# Designing a nanobody against the toxin HicA

The target is HicA, a bacterial toxin, here from Sphingomonadaceae. The binding site combines hydrophobic helix surfaces with loops at both ends of the chain, including a charged C-terminal tail.

Target sequence: MNQITKTYAWLLENPRGTLSFRDFERLLTAFGFTHVRTVGSHRQYVHPRVQRPFPVQPDGKDAKRYQVREFLDMIAANRLEMED

Starting nanobody: QVQLQESGGGLVQAGGSLRLSCAASGSLSNYLNAGWYRQAPGKEREFVAGILVNGAADYADSVKGRFTISRDNAKNTVYLQMNSLKPEDTAVYYCAVSRIAPLGPEELRTLRYSYWGQGTQVTVSS

Modelled complex:
Amino acid sequence: MNQITKTYAWLLENPRGTLSFRDFERLLTAFGFTHVRTVGSHRQYVHPRVQRPFPVQPDGKDAKRYQVREFLDMIAANRLEMED
Amino acid sequence: QVQLQESGGGLVQAGGSLRLSCAASGSLSNYLNAGWYRQAPGKEREFVAGILVNGAADYADSVKGRFTISRDNAKNTVYLQMNSLKPEDTAVYYCAVSRIAPLGPEELRTLRYSYWGQGTQVTVSS
């Protein structure tokens, strides 16, 4: 099991835990999202199977908890796969 | 690139135990979910047990309390401990894996797995 898979497993057990913004962006990439532009402080991520861009922004060095929760719901609802 | 290998099947008397193993290698070693399915002659393949990457598990009602699914992420291996075996448990047992992110363990029953092992025969004599 690689490190990003371990991070995902940890997040499933700790959905209110603090995740760094760097690790959050790594998770987005691991599930096939691509950063396409930045508007202000919001980094816009897209996925071919998700109709709307997913904007994220850091809270200091950390990911915003509500955005991590939205991400987890979105990847499950769209049945997204973790890439190799 | 299916690289799943099941082992541990065999012939056992009713009331006995077996432990099945399923080792994933190559690109499949980063699976998030795994499941065990079984198919008896003349019947449809049925869900037995499933496990998420975090260890959360679900079981078919017919095996609850007798079977335990577990995973060793360091070895990329999933196990099915089968206790108190009955003749009705006789089947070919298949391992399957997925990289899909389910909402919870209850979705493991309905996941469409793309990667399957070849199966291992379990025979329980009365």

Every structure and binding effect described here is computed, not measured. Residues are numbered sequentially along each chain, without an antibody scheme.

Initially, the binder's CDR1 rests on hydrophobic target residues, CDR2 meets the N-terminal helix, and CDR3 runs along the tail. Each design alters the parent sequence, meaning the best so far, and is compared with it.

## Design 1

Problem: Does changing Val53 to Phe damage the interface?

Solution: Yes, predicted binding suffers greatly. In CDR2, Val53 fits against target Met1, Tyr8 and Ala9. Phenylalanine yields no reliable complex, suggesting too little room for a ring.

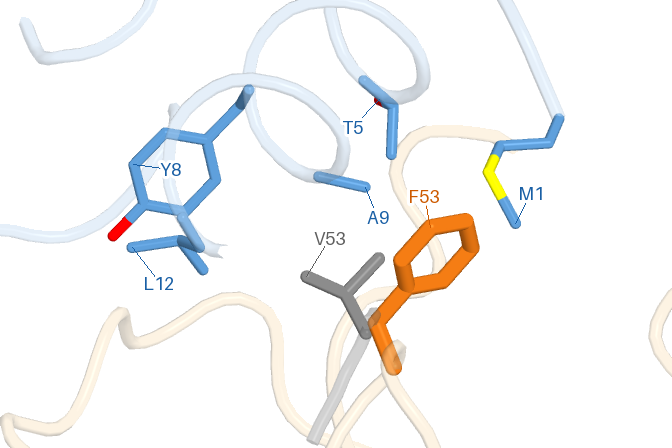
Val53 to Phe near target Met1, Tyr8 and Ala9, with the old side chain gray, the new one orange and target residues blue. Throughout, dashed lines are the polar contacts of just the one model drawn; the text counts only contacts that most of the models share.

## Design 2

Problem: Is complex formation favoured or disfavoured by Leu103 to Phe?

Solution: Strongly disfavoured, in the prediction. Leu103 in CDR3 lies against target Ala76. The variant cannot be placed with confidence, perhaps because a rigid ring fits that helix surface poorly.

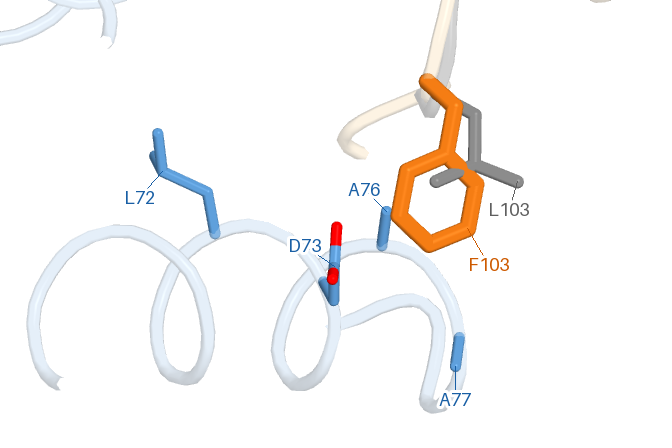
Leu103 to Phe, overlaid on the parent pose near target Ala76.

## Design 3

Problem: Would swapping the parent sequence for the Ile100 to Tyr variant improve our hit?

Solution: No, a large setback is predicted. Ile100 in CDR3 contacts target Arg79 and Glu81. Tyrosine leaves the binding mode uncertain and may be too bulky beside the tail.

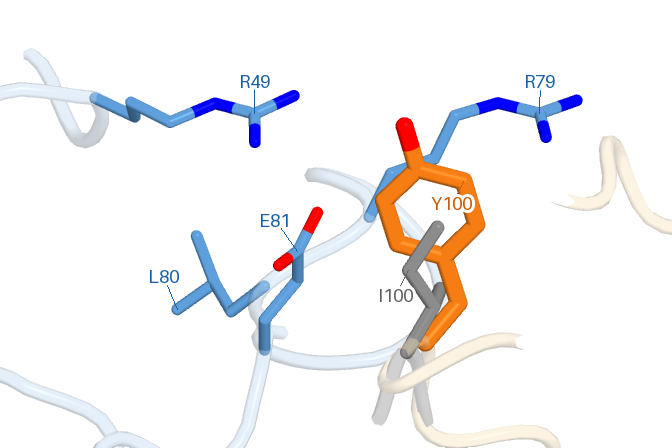
Ile100 to Tyr beside target Arg79 and Glu81.

## Design 4

Problem: Do Leu32 to Gly and Ala101 to Trp together harm the interface?

Solution: Yes, binding is expected to suffer badly. Leu32 in CDR1 nestles against target Tyr8, Phe31 and Met82, while Ala101 in CDR3 meets target Phe31 and Ile75. No dependable complex emerges. Glycine may leave a cavity and tryptophan may crowd the patch, but their effects cannot be separated.

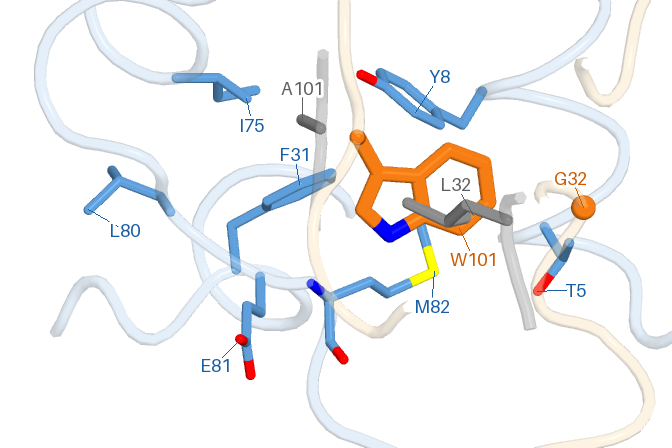
Leu32 to Gly and Ala101 to Trp among target Tyr8, Phe31, Ile75 and Met82.

## Design 5

Problem: Does pairing Arg99 to Trp with Ile100 to Tyr favour or disfavour the complex?

Solution: It is predicted to disfavour it heavily. Arg99 in CDR3 packs and hydrogen-bonds with target Met82 and forms a salt bridge with target Asp84. The variant has no clear placement. Tryptophan cannot make that bridge, although Tyr100 is already very costly alone.

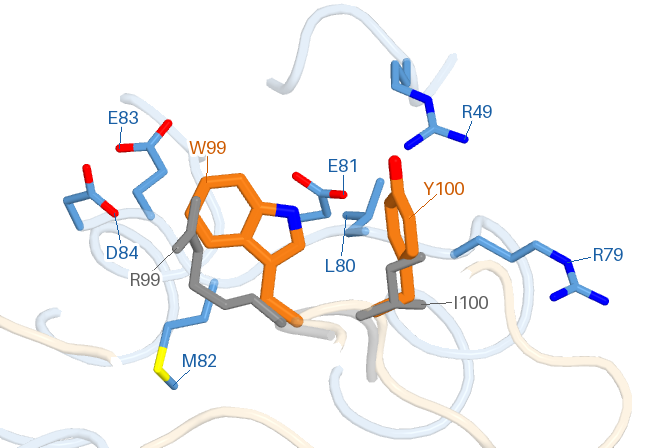
Arg99 to Trp and Ile100 to Tyr, overlaid on the parent pose near target Arg79, Met82 and Asp84.

## Design 6

Problem: Would adopting Leu32 to Ile and Arg99 to Pro improve the binder?

Solution: No, the computed setback is large, and the new contacts are uncertain. Proline lacks both the charge that pairs with target Asp84 and a backbone NH for hydrogen bonding. Isoleucine reshapes the side chain facing target Tyr8 and Phe31, so either change could contribute.

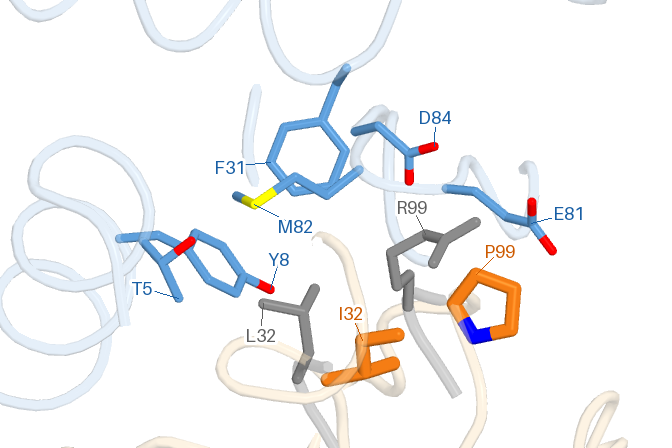
Leu32 to Ile and Arg99 to Pro, overlaid on the parent pose near target Tyr8, Met82 and Asp84.

## Design 7

Problem: Is the interface damaged by Arg99 to Leu with Ile100 to Glu?

Solution: Yes, modelled binding falls sharply, with no trustworthy pose. The pair removes a positive charge and adds a negative one near target Glu81 and Asp84, plausibly turning attraction into repulsion.

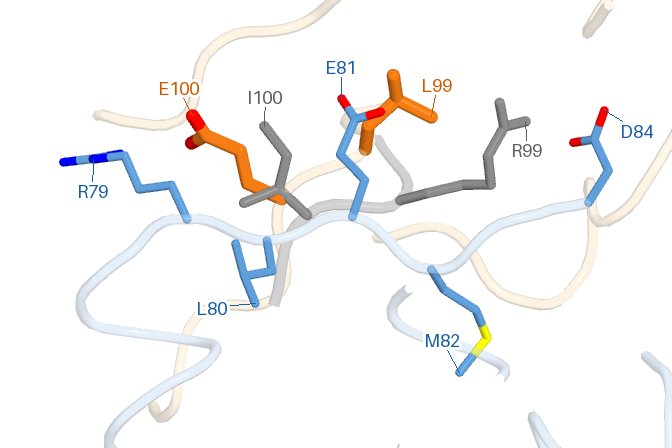
Arg99 to Leu and Ile100 to Glu, overlaid on the parent pose near target Glu81 and Asp84.

## Design 8

Problem: Is complex formation favoured or disfavoured by Ser27 to Asp?

Solution: Disfavoured, according to the prediction. Ser27 in CDR1 only grazes target Asp84, and aspartate makes no consistent contact. Repulsion between the two acids is a possible cause.

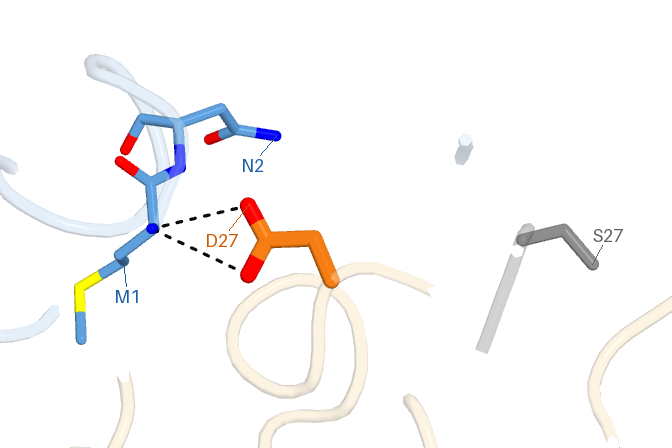
Ser27 to Asp near target Met1 and Asn2, with the parent overlaid on the new pose.

## Design 9

Problem: Would the Asn54 to Tyr variant improve on the parent sequence?

Solution: No, a major setback is expected. Asn54 in CDR2 touches target Leu12 and Glu13, hydrogen-bonding to the latter. Tyrosine gives no convincing complex, possibly because it is too large against this helix.

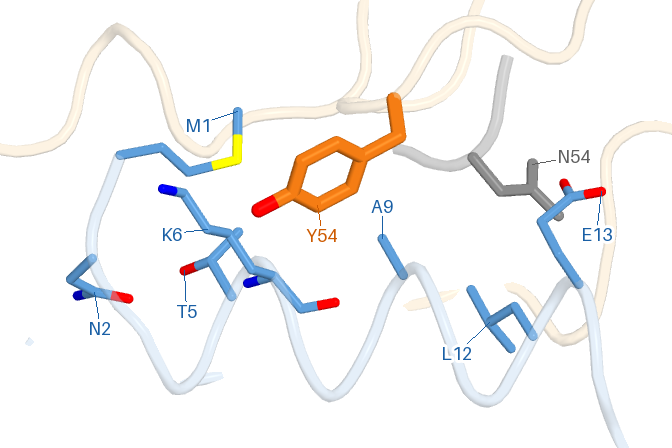
Asn54 to Tyr near target Ala9, Leu12 and Glu13.

## Design 10

Problem: Do Ser27 to Asn and Arg99 to His damage the interface?

Solution: Yes, predicted binding is far poorer, and the pose is unresolved. Binder Ser27 has little contact to lose, so suspicion falls on histidine, which is short and mostly neutral, a poor partner for target Asp84. Neither change is tested alone.

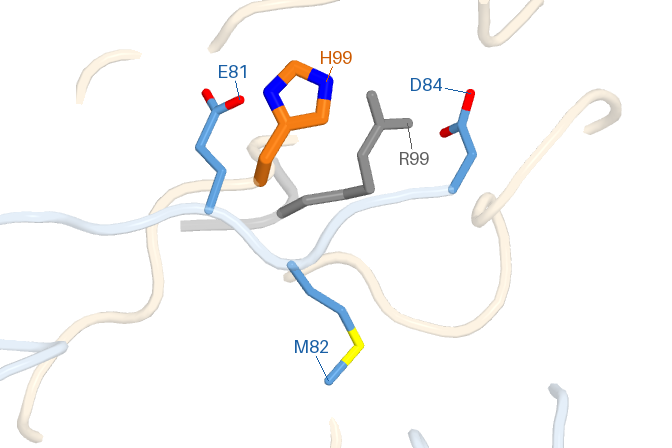
Arg99 to His, overlaid on the parent pose near target Met82 and Asp84.

## Design 11

Problem: Is association favoured or disfavoured by Ser27 to Ala with Ile100 to Pro?

Solution: Strongly disfavoured, by computation. No reliable arrangement replaces Ile100's contacts with target Arg79 and Glu81. Proline might distort its neighbours' backbone hydrogen bonds to target Leu80 and Met82, though Ala27 may also matter.

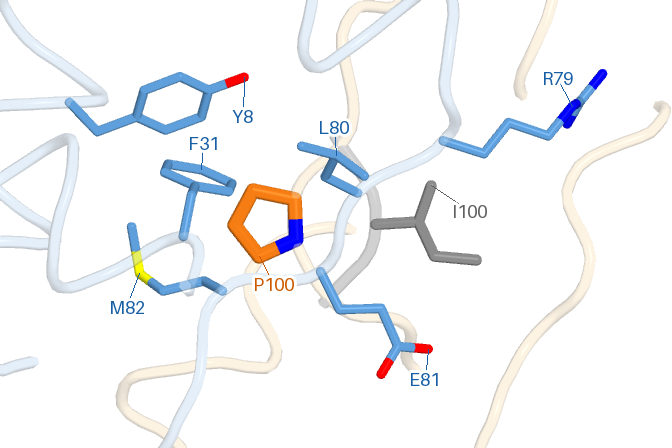
Ile100 to Pro, overlaid on the parent pose near target Arg79, Leu80 and Glu81.

## Design 12

Problem: Would switching to Ala101 to Ile plus Leu111 to Tyr improve our hit?

Solution: No, it is a large predicted setback. Ala101 sits against target Phe31 and Ile75 and shares a backbone hydrogen bond with target Leu80, whereas Leu111, also in CDR3, merely brushes target Arg79. The variant's pose is uncertain. Crowding at position 101 is plausible but unproven.

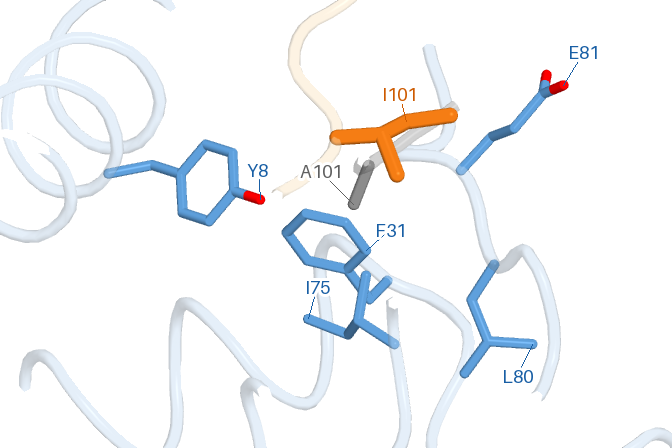
Ala101 to Ile near target Phe31, Ile75 and Leu80.

## Design 13

Problem: Does combining Leu32 to Ile with Asn54 to Arg hurt the interface?

Solution: Yes, computed binding suffers severely, leaving no credible placement. Arginine could in principle pair with target Glu13 but may be too long here. Alternatively, isoleucine may spoil leucine's fit against target Tyr8, Phe31 and Met82.

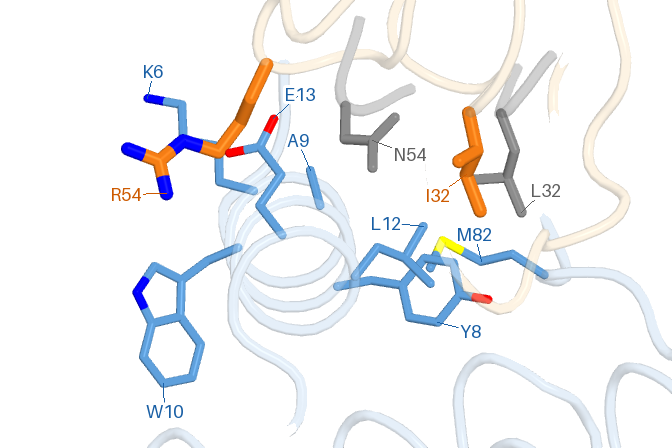
Leu32 to Ile and Asn54 to Arg near target Tyr8, Glu13 and Met82.

## Design 14

Problem: Is complex formation favoured or disfavoured by Asn54 to Thr with Ile100 to Thr?

Solution: Favoured, in the prediction. Thr54 stays against target Leu12 and Glu13 without the hydrogen bond, and Thr100 keeps target Arg79 but loses Glu81. Compact, polar threonine may suit these charged surroundings, but the contacts do not explain the gain or show which change supplies it. Both enter the parent sequence.

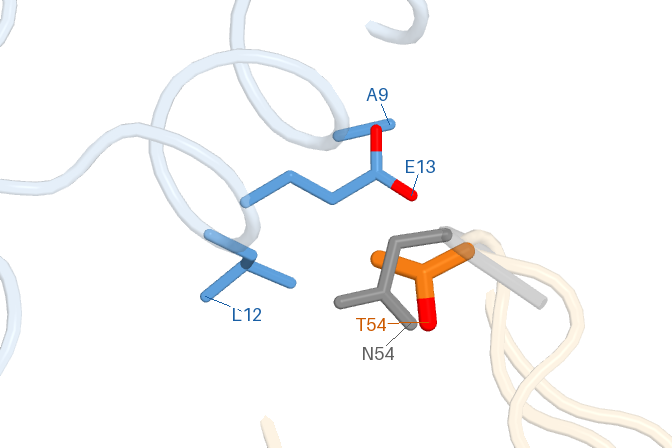
Asn54 to Thr near target Ala9, Leu12 and Glu13.

## Design 15

Problem: Would taking on Val53 to Ile and Thr110 to Leu improve the binder?

Solution: No, a setback is predicted. Ile53 keeps target Met1 and Ala9 but trades Tyr8 for Thr5, hinting that valine fits better. Position 110 in CDR3 has no persistent contact before or after, although an indirect effect remains possible.

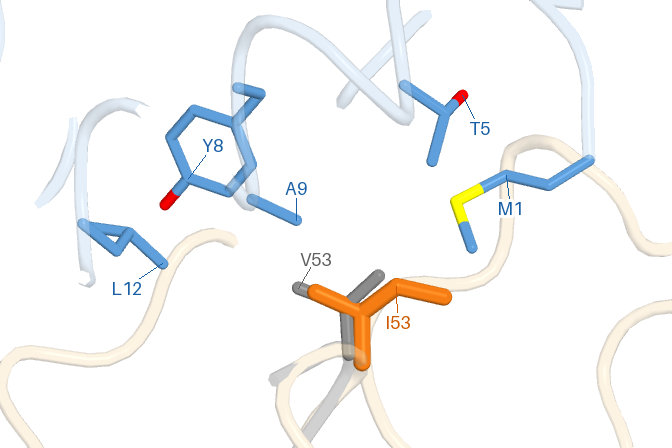
Val53 to Ile near target Met1, Thr5, Tyr8 and Ala9.

## Design 16

Problem: Do Ala56 to Arg and Leu103 to Gly damage the interface?

Solution: No, they are predicted to benefit binding. Position 56 in CDR2 makes no lasting contact either way, and Gly103 only skims target Ala76, where leucine packs. Glycine might relax the loop, or arginine might attract acidic residues from afar, but the contacts leave the cause open. Both changes are carried forward.

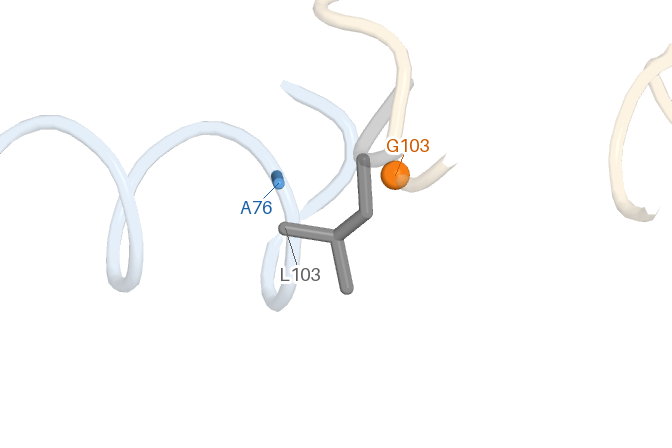
Leu103 to Gly beside target Ala76.

## Design 17

Problem: Is the complex favoured or disfavoured by Ala101 to Ile with Pro102 to Trp?

Solution: Heavily disfavoured, as modelled. In the parent's CDR3, Ala101 meets target Phe31 and Ile75, and Pro102 leans on target Tyr8. Enlarging both leaves no well-defined complex, again consistent with tight space at 101, though tryptophan may contribute.

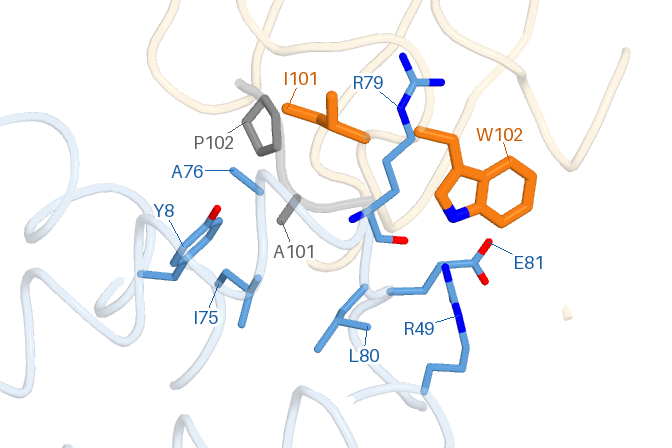
Ala101 to Ile and Pro102 to Trp, overlaid on the parent pose near target Tyr8, Ile75 and Leu80.

## Design 18

Problem: Would swapping the parent sequence for the Pro102 to Ile variant improve our hit?

Solution: Yes, an improvement is predicted. Proline's packing against target Tyr8 gives way to faint contact with target Ala76 and Arg79, and binder Asn30 loses a hydrogen bond to target Thr5. These contacts do not account for the gain, but a freer backbone may let CDR3 settle better. The change is kept.

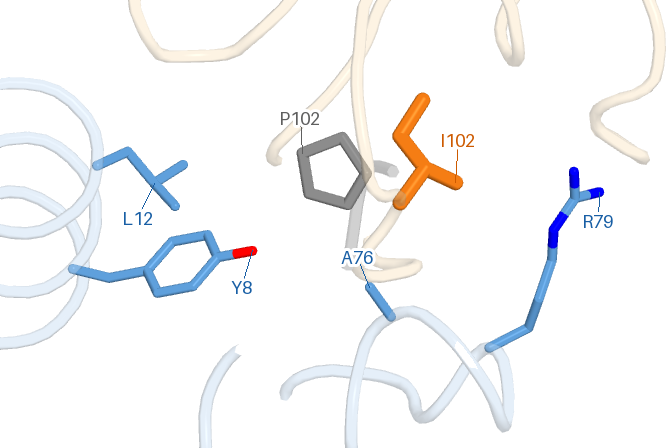
Pro102 to Ile near target Tyr8, Ala76 and Arg79.

## The resulting nanobody

Best design overall: QVQLQESGGGLVQAGGSLRLSCAASGSLSNYLNAGWYRQAPGKEREFVAGILVTGRADYADSVKGRFTISRDNAKNTVYLQMNSLKPEDTAVYYCAVSRTAIGGPEELRTLRYSYWGQGTQVTVSS

It carries Asn54 to Thr, Ala56 to Arg, Ile100 to Thr, Pro102 to Ile and Leu103 to Gly. Its predicted binding is far better than the starting design's, and its interface is modelled with confidence.

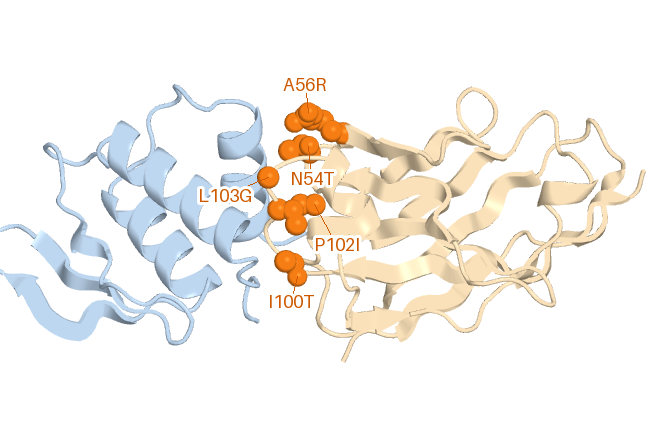
The final complex, with the target pale blue, the binder pale orange and changed side chains as orange spheres.

## What this target wants from a binder

The predictions favour a CDR3 that follows the target's tail. Binder Arg99 and Ala101 make backbone hydrogen bonds to target Met82 and Leu80, respectively. Complementary charges flank them, with binder Arg99 bridging to target Asp84 and binder Glu107 to target Arg79, which also hydrogen-bonds with binder Thr110.

They also favour modestly sized hydrophobic side chains: Leu32 against target Tyr8, Phe31 and Met82, Val53 against target Tyr8 and Ala9, and Ala101 against target Phe31 and Ile75. Isoleucine is preferred to proline at binder position 102. Threonine at 54 and 100, arginine at 56 and glycine at 103 are supported only as paired changes.

The predictions argue against aromatic rings at binder positions 53, 54, 100 and 103, and against aspartate at 27. Every design that replaces Leu32 or Arg99, or enlarges Ala101, also fares far worse, though always alongside a second change, so these residues are safest left in place.